The target is a DinB family protein from Bacteroidota.

Target sequence: MTQHFKYLRTIRANLLKASDNLSLEELNKIPQGFNNNMIWNLGHIVSTYNNLIYKLSGLPGHVDPSFVQRYQKGSAPDPKTPVGQADVDYIKNSITQFVDLTEDDYESGAFDSFKEYQTSFGVILQSVEDAIIFNNVHEGLHLGYTMALKKAVRA

Starting minibinder, 65 residues: QTEFQKKMDAMQEKYEEYKKENPGLKPEHFLELAPGNLYDFILWAYGGSEAKAIAFLNLLVEKMF

The two are predicted to dock like this:
């Protein structure tokens, strides 16, 4: 599993780099042709990571439940309530810290059960190992999406 | 079979074709591509149209999981 945690750290470092030097207004901007913004993508990877790895393992995780609900699958940015700097800081700190916490939890044997989950891709997740590997695919998709988003925001 | 699943299957068929032109690519499924390689493939699949490539990425973001 060590290699998969290494890949996740690399993906997350690049996600943070994609958001570097964007102002709060730029982080909240939904460019033409897009259905969301940069900060939603960062929040969404944190929310999905929590659900795939911790919620499906019957564990509370490291993320506030109300935050998870705000950024989960099916959510979108609300133009009337843009994300403030405090929430941006929480999201970025969560991205930085949670891989180490999950690797520690994994090595300590905290993941002792897992609720089988059918993904929309036809892949069945049967273990926390499956969830960690699949989460890397998901966060890699969002990295590619955020590269395109950053280009459109700065255009 | 849903419209989403049909689009995924069609894109995977395109990826099998793309691999023949790019023999160094090892992933068996297009979603396993590294992010830069994923975008390049989707852009190629849509004949260089960024608008269509972004529309497909929007679909993936909305329907994934």
């Amino acid at each position: 599993m060590t290699q998969h945690f290494k890949y996740l750290r690399t993906i997350r470092a690049n996600l943070l780099k994609a958001s570097d030097n964007l102002s709060l207004e730029e982080l909240n901007k939904i460019p033409q042709g897009f259905n969301n913004n940069m900060i939603w993508n960062l929040g969404h990877i944190v929310s999905t990571y929590n659900n795939l790895i911790y919620k499906l393992s019957g564990l509370p995780g490291h993320v506030d439940p109300s935050f998870v609900q705000r950024y989960q699958k099916g959510s979108a940015p609300d133009p009337k309530t843009p994300v403030g700097q405090a929430d941006v800081d929480y999201i970025k700190n969560s991205i930085t810290q949670f891989v180490d916490l999950t690797e520690d939890d994994y090595e300590s044997g905290a993941f002792d059960s897992f609720k089988e989950y059918q993904t929309s891709f036809g892949v069945i997740l049967q273990s926390v190992e499956d969830a960690i590997i699949f989460n890397n695919v998901h966060e890699g998709l969002h990295l590619g999406y955020t590269m395109a988003l950053k280009k459109a925001v700065r255009a | 079979q849903t419209e989403f699943q049909k689009k995924m299957d069609a894109m995977q068929e395109k990826y099998e074709e793309y691999k023949k032109e790019n023999p160094g690519l090892k992933p068996e499924h297009f979603l396993e591509l590294a992010p830069g390689n994923l975008y390049d493939f989707i852009l190629w699949a849509y004949g260089g149209s960024e608008a269509k490539a972004i529309a497909f990425l929007n679909l993936l973001v909305e329907k994934m999981f």

Every structure and every effect on binding described here was predicted by computation, not measured.

Round 1 made the binder edits E62F and F65Y, and predicted binding was weaker. In the parent sequence, the best design up to that point, E62 on helix 3 hydrogen-bonded to target N35, while the terminal F65 lay against target T48, L52, F134 and H138. Phenylalanine cannot keep the glutamate's bond, and tyrosine adds a hydroxyl that is costly to bury. Either may have hurt, but the variant could not be placed reliably on the target.

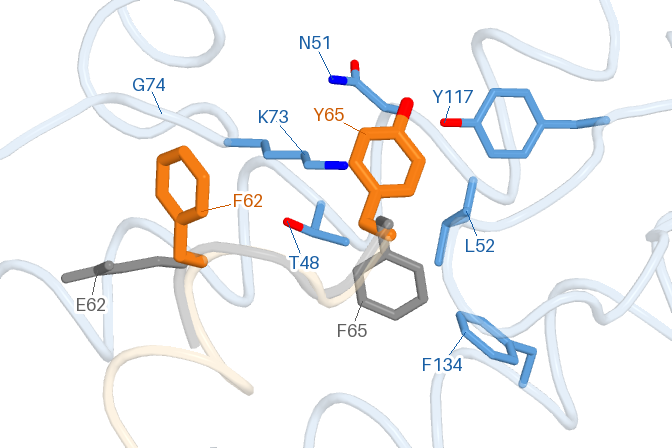
Binder edits F65Y and E62F near target T48, L52, K73 and F134, with old side chains gray, new ones orange and target residues blue. The close-ups each come from a single predicted structure, whose polar contacts are dashed; some don't hold up in repeat predictions, and the text doesn't count them.

Round 2, F4P with L38V, came out behind in the prediction. F4 on helix 1 had touched target F121, and L38 on helix 2 had touched target L141. Proline removes the aromatic ring and tends to disturb helices, while valine has less reach than leucine. With no dependable model of the complex, the cause remained open.

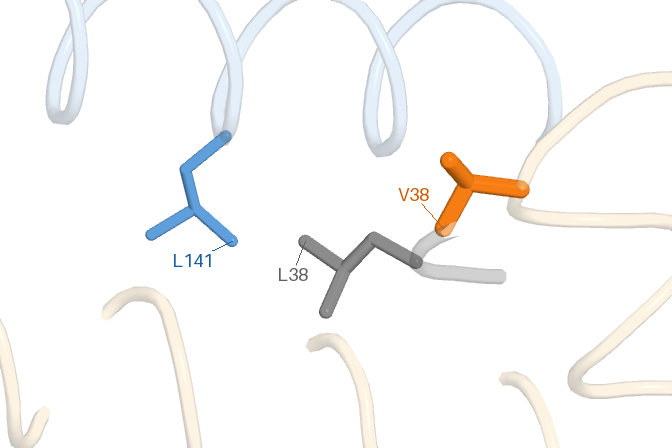
Binder edit L38V beside target L141.

In round 3, N58K decreased predicted affinity. N58 on helix 3 had hydrogen-bonded to target Y145 and to the backbone of target G33. Its short amide can both donate and accept hydrogen bonds, whereas the longer lysine only donates. That probably suited the site less well, although the new binding geometry was uncertain.

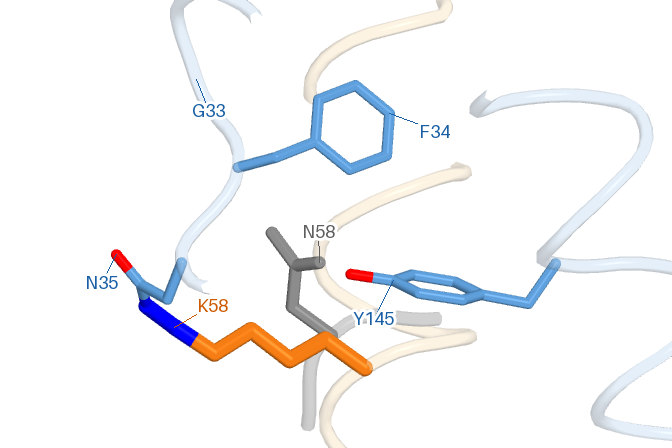
Binder edit N58K with target G33, F34, N35 and Y145.

Round 4 paired N58M with E62L and gave weaker predicted binding. The two polar side chains had bonded to target G33, Y145 and N35, and both became hydrophobic. No trustworthy structure emerged, but leaving the target's polar groups without partners was a plausible cost.

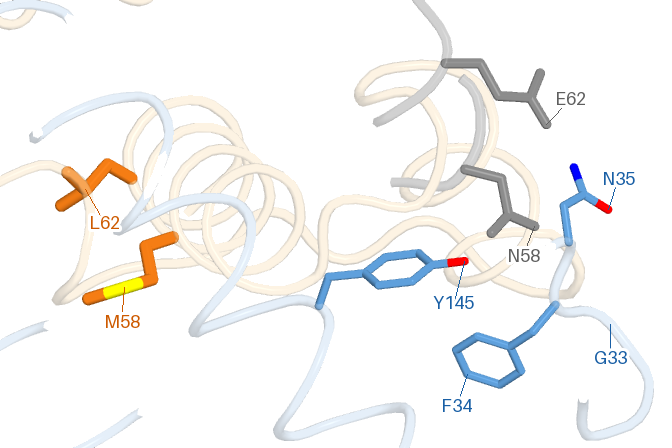
Binder edits N58M and E62L, laid onto the earlier design's pose, near target G33, N35 and Y145.

With V61L and E62H, the design in round 5 was predicted to bind more weakly. V61 on helix 3 had nestled among target W40, H142 and Y145. Leucine may have crowded those rings, or histidine may have missed the bond to target N35. The variant's placement was too uncertain to tell.

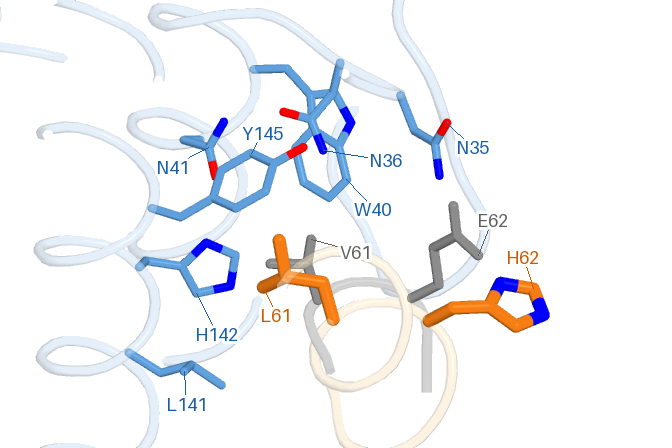
Binder edits V61L and E62H among target N35, W40, H142 and Y145.

Round 6 introduced K63E and F65P, and predicted affinity increased. Position 63 kept its bond to target S120, made through the binder's backbone. P65 retained contact with target T48, L52 and F134, added Y117 and made a backbone hydrogen bond to H138, suggesting that a compact, rigid ring suited this pocket. Elsewhere, binder L31 moved from target F121 to I11 and N14, and binder P35 left target G140 and L143. Neither edit was tested alone, and both entered the parent sequence.

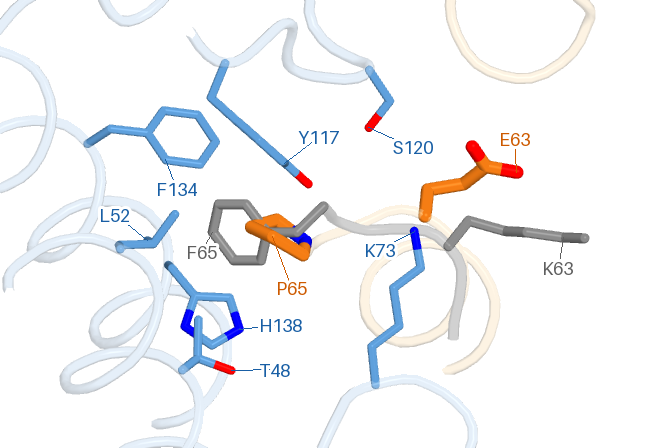
Binder edits F65P and K63E with target T48, L52, Y117, S120, F134 and H138.

Round 7 tried F4W with L57D, which came out far behind in the prediction. L57 on helix 3 had rested on target Y145, and aspartate would put a charge against that ring. Tryptophan also added bulk to helix 1. Both were possible causes, as the complex could not be modelled with confidence.

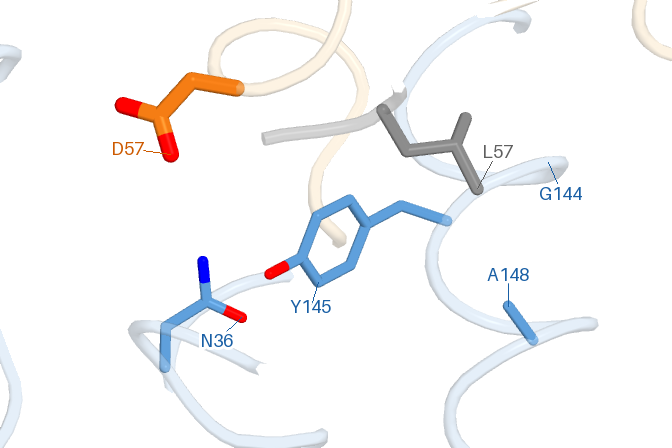
Binder edit L57D, laid onto the earlier design's pose, near target G144, Y145 and A148.

After the single edit M64S in round 8, predicted binding was stronger. The methionine, in the binder's tail, had touched target F121, F134, H138 and L141. Serine kept the F121 contact and hydrogen-bonded to H138. Binder L31 also returned to target F121, and binder P35 to target G140 and L143, so a smaller residue may have let the whole binder settle better. S64 was carried forward.

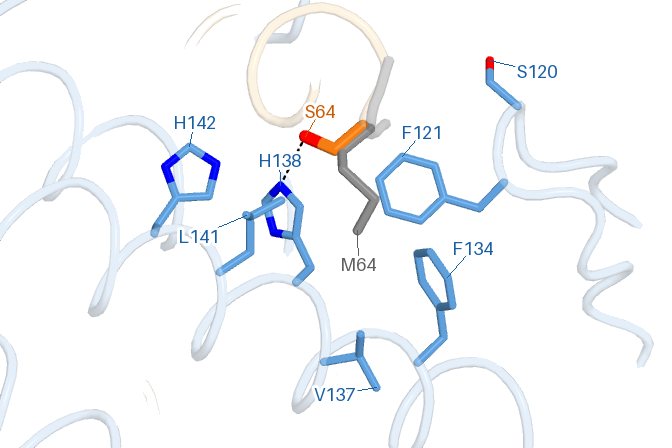
Binder edit M64S among target F121, F134, H138 and L141.

Round 9 combined L31T and E62D, and predicted affinity decreased. In the loop before helix 2, L31 had leaned on target F121, whereas the smaller, more polar threonine lay against target I11 and bonded through its backbone to N14. Position 62 only grazed target K73 before and after. The contacts thus pointed toward position 31, without proving it responsible.

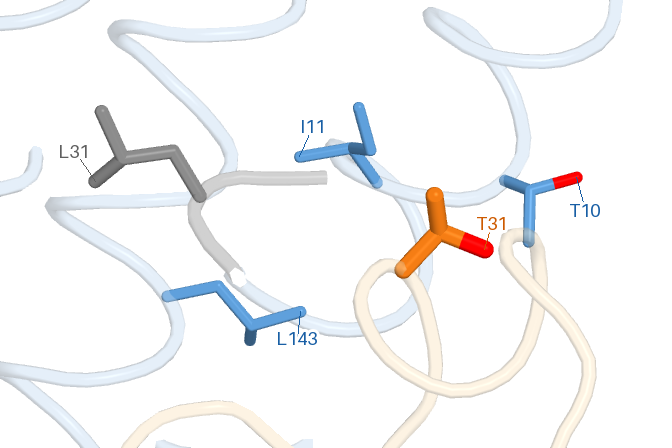
Binder edit L31T near target T10, I11 and L143, with the old binder laid onto the new pose.

F4I and V61W, in round 10, made predicted binding much weaker. F4 had contacted target S120 and F121, and V61 had fitted among target W40, H142 and Y145. Tryptophan was probably too large for a space that suited valine, though losing the F4 ring may also have mattered. There was no reliable structure to check either idea.

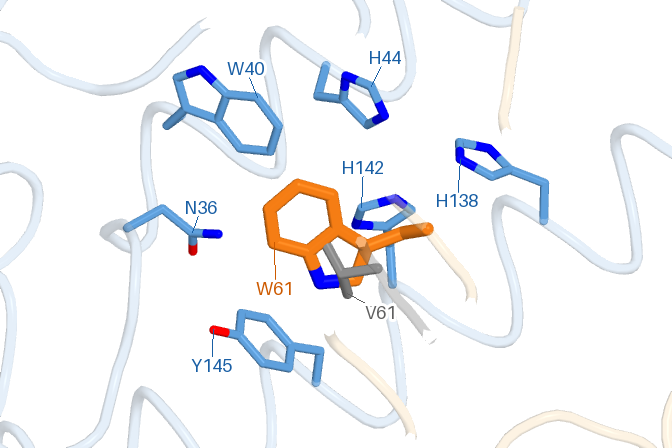
Binder edit V61W among target W40, H44, H138, H142 and Y145.

Round 11 brought L31Y and L60F, and predicted affinity decreased sharply. F60 on helix 3 kept the leucine's contact with target L141 and also reached F121, while Y31 left F121 for target Y7 and I11. Binder P65 lost backbone bonds to target H44 and T48. The added rings seemed to shift the binder at the expense of existing contacts.

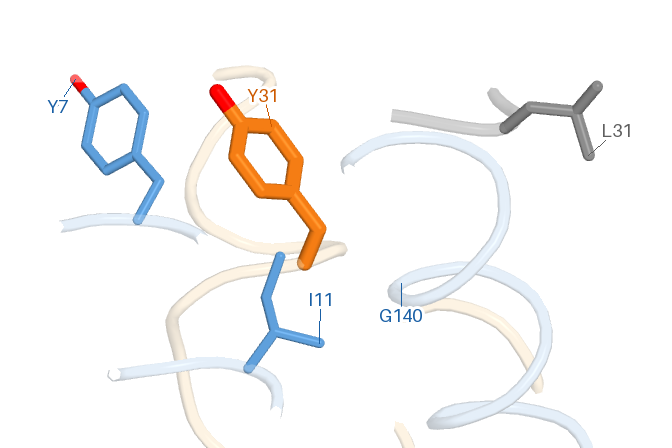
Binder edit L31Y near target Y7, I11 and G140, with the old binder laid onto the new pose.

In round 12, Y46H came out far behind in the prediction. Neither residue at this helix 2 position touched the target consistently, so direct contacts did not explain the result. Binder M8 and L31 both lost target F121, hinting at an indirect effect on the binder's fold or orientation.

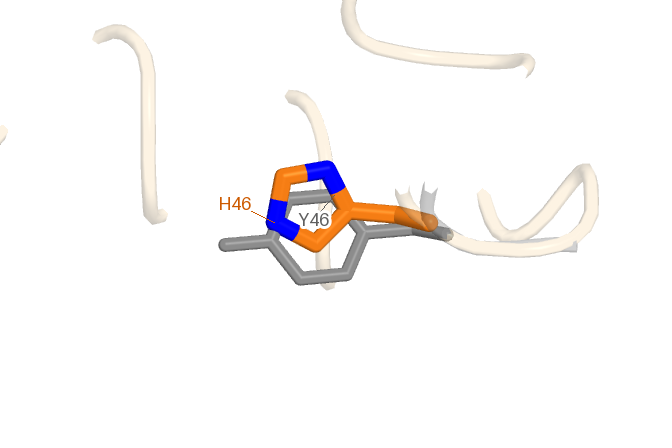
Binder edit Y46H, with no target residue close enough to be drawn.

The round 13 variant, Q5L with P65L, was predicted to bind far more weakly. On helix 1, position 5 traded a hydrogen bond to the backbone of target S120 for contact with F121. L65 still touched target L52, but it lost F134, and its backbone bonds moved from target H44, T48 and H138 to K73 and S120. Losing the glutamine's bond or the proline's rigidity may have outweighed the new hydrophobic contacts.

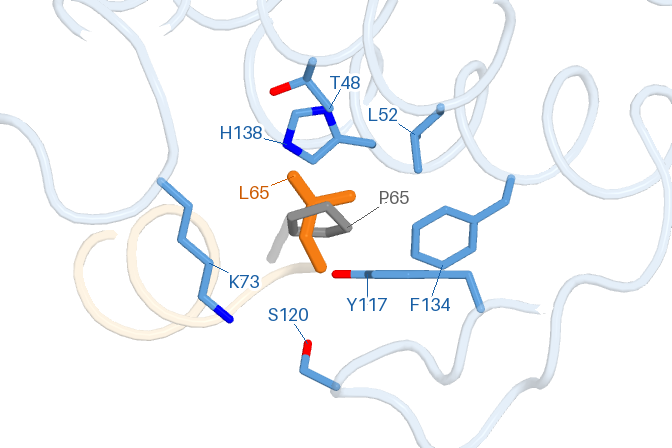
Binder edit P65L with target T48, L52, K73, S120, F134 and H138.

Round 14 tested N58Q and E63F, and predicted binding was much weaker. N58 had bonded to target G33 and Y145, and the backbone of E63 to target K73 and S120. Glutamine keeps the amide but holds it one carbon farther out, perhaps too far, while phenylalanine removes a negative charge near the target's lysine. The model gave no firm placement, and the two effects could not be separated.

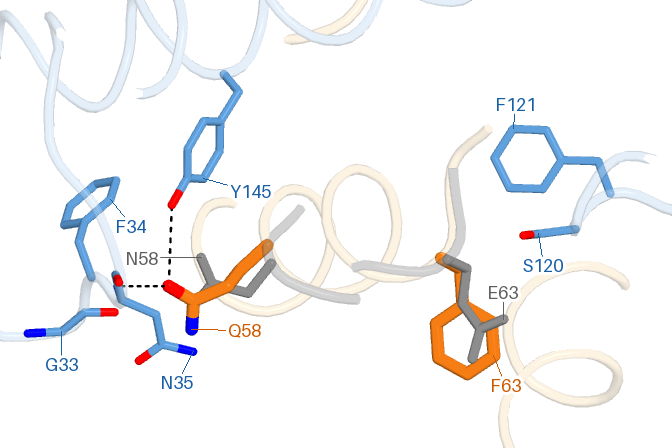
Binder edits N58Q and E63F near target G33, S120, F121 and Y145.

Round 15 made L31F and N37Q, and the design came out ahead in the prediction. F31 kept the leucine's contact with target F121 and extended to V123, while position 37 on helix 2 had no lasting contact in either form. A ring without tyrosine's hydroxyl plausibly suited this hydrophobic patch, although an indirect contribution from Q37 could not be excluded. Both edits joined the parent sequence.

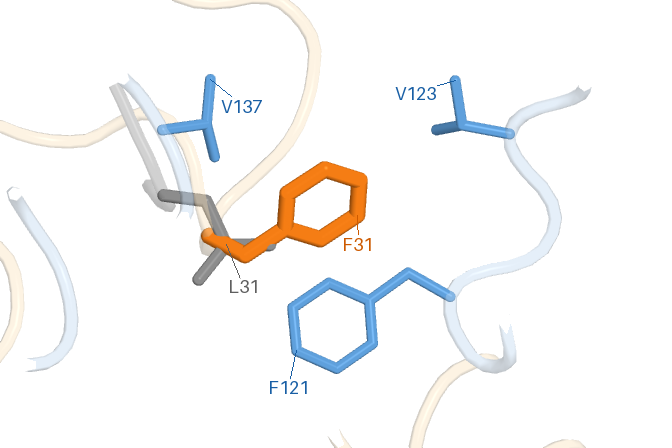
Binder edit L31F beside target F121, V123 and V137.

I54Y and V61S followed in round 16, with a large decrease in predicted affinity. I54 on helix 3 had lain against target F34, and V61 against target W40, H142 and Y145. Serine would leave that aromatic pocket underfilled, and tyrosine might not fit beside F34. These were inferences from the parent alone, since the variant had no well-defined binding mode.

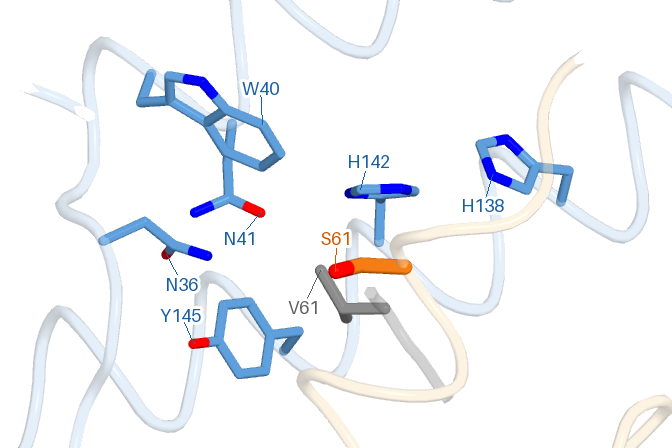
Binder edit V61S among target W40, H142 and Y145.

In round 17, L38V with S64G was predicted to bind more tightly. L38 had by then only brushed target L141, whereas V38 sat against it. G64 gave up the serine's bond to target H138 and made only glancing contacts, but binder P65 gained target T48 and a backbone bond to Y117, and binder F31 reached target L141. Glycine may have freed the tail to seat the proline. Both edits were kept. L38V had also been in the losing pair of round 2, a reminder that a pair's outcome does not judge each member.

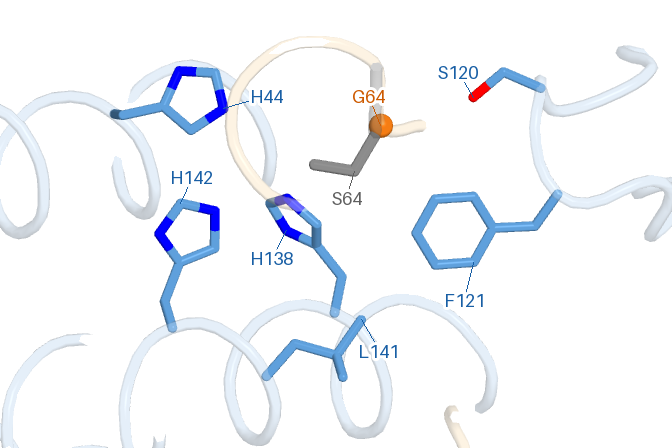
Binder edit S64G near target H44, S120, F121 and H138.

Round 18 made only P65K, and predicted binding became far weaker. Proline had touched target T48, L52, T119, F134 and H138. Lysine kept just T48 of these, and its backbone bonded to target S120 in place of Y117. A flexible, charged side chain apparently filled this largely nonpolar pocket poorly.

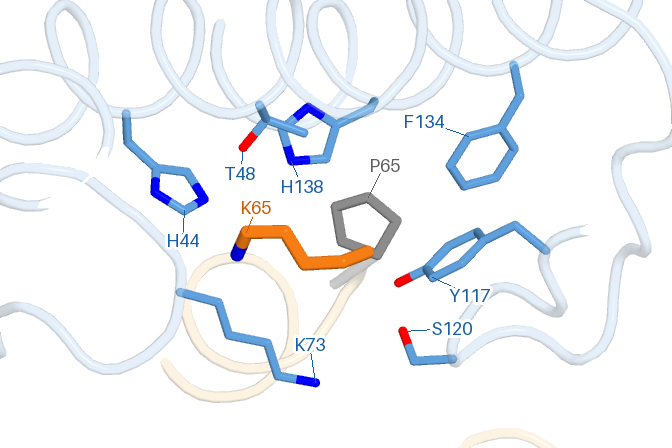
Binder edit P65K with target T48, Y117, S120, F134 and H138.

With E32F, round 19 came out far behind in the prediction. This loop position touched target V137 both before and after, but the neighbouring binder F31 lost target F121, V123 and L141. The new ring probably rearranged the loop and drew F31 off its patch.

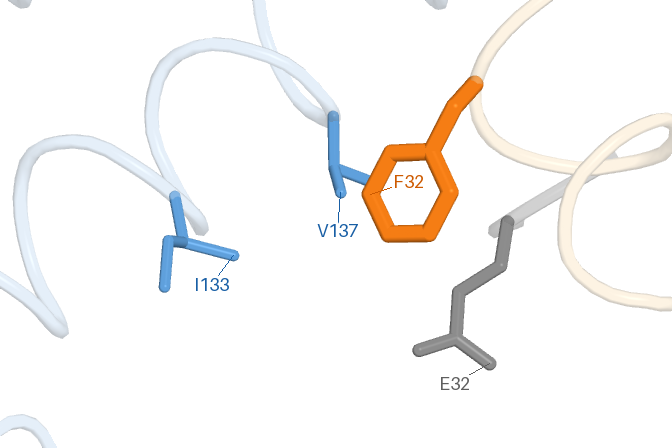
Binder edit E32F near target I133 and V137, with the old binder laid onto the new pose.

The best design overall was the parent sequence from round 17, which differed from the start by L31F, N37Q, L38V, K63E, M64G and F65P. Its predicted binding was far stronger than that of the starting design, and its interface was modelled with confidence.

Final sequence: QTEFQKKMDAMQEKYEEYKKENPGLKPEHFFELAPGQVYDFILWAYGGSEAKAIAFLNLLVEEGP

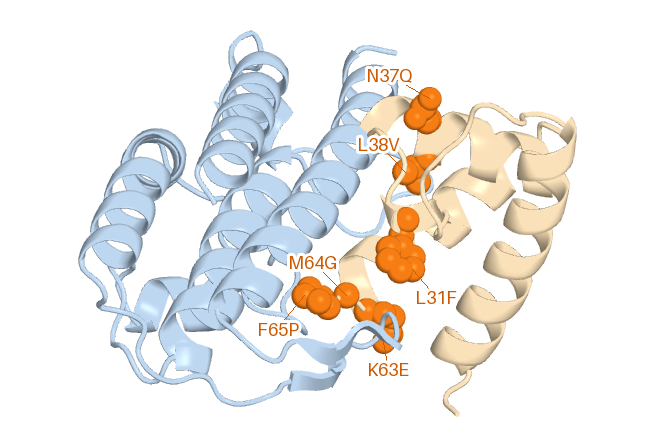
The whole final complex, with the target pale blue, the binder pale orange and the side chains that differ from the start as orange spheres.

Along helix 3, the predictions favored keeping aliphatic side chains against the target's aromatic rings: binder I54 on target F34, L57 on target Y145, and V61 on target H142 and Y145. Polar contacts accompanied them, with binder N58 bonding to target G33 and Y145, E62 bonding to target N35, and the untested E50 forming a salt bridge with target K151. In the tail, they favored a very small residue at 64, followed by proline against target T48, L52, T119, F134 and H138. The remaining interface was mostly hydrophobic, with binder F4, M8 and F31 around target F121, P35 on target G140 and L143, and V38 on target L141.

The predictions disfavored lysine at binder position 58 or 65, phenylalanine at 32, and histidine at 46, even though that position lay outside the interface. Paired edits gave less direct evidence against a larger or polar residue at 61, a charge at 57, other replacements for N58, leucine or tyrosine at 65, and a hydroxyl-bearing side chain at 31.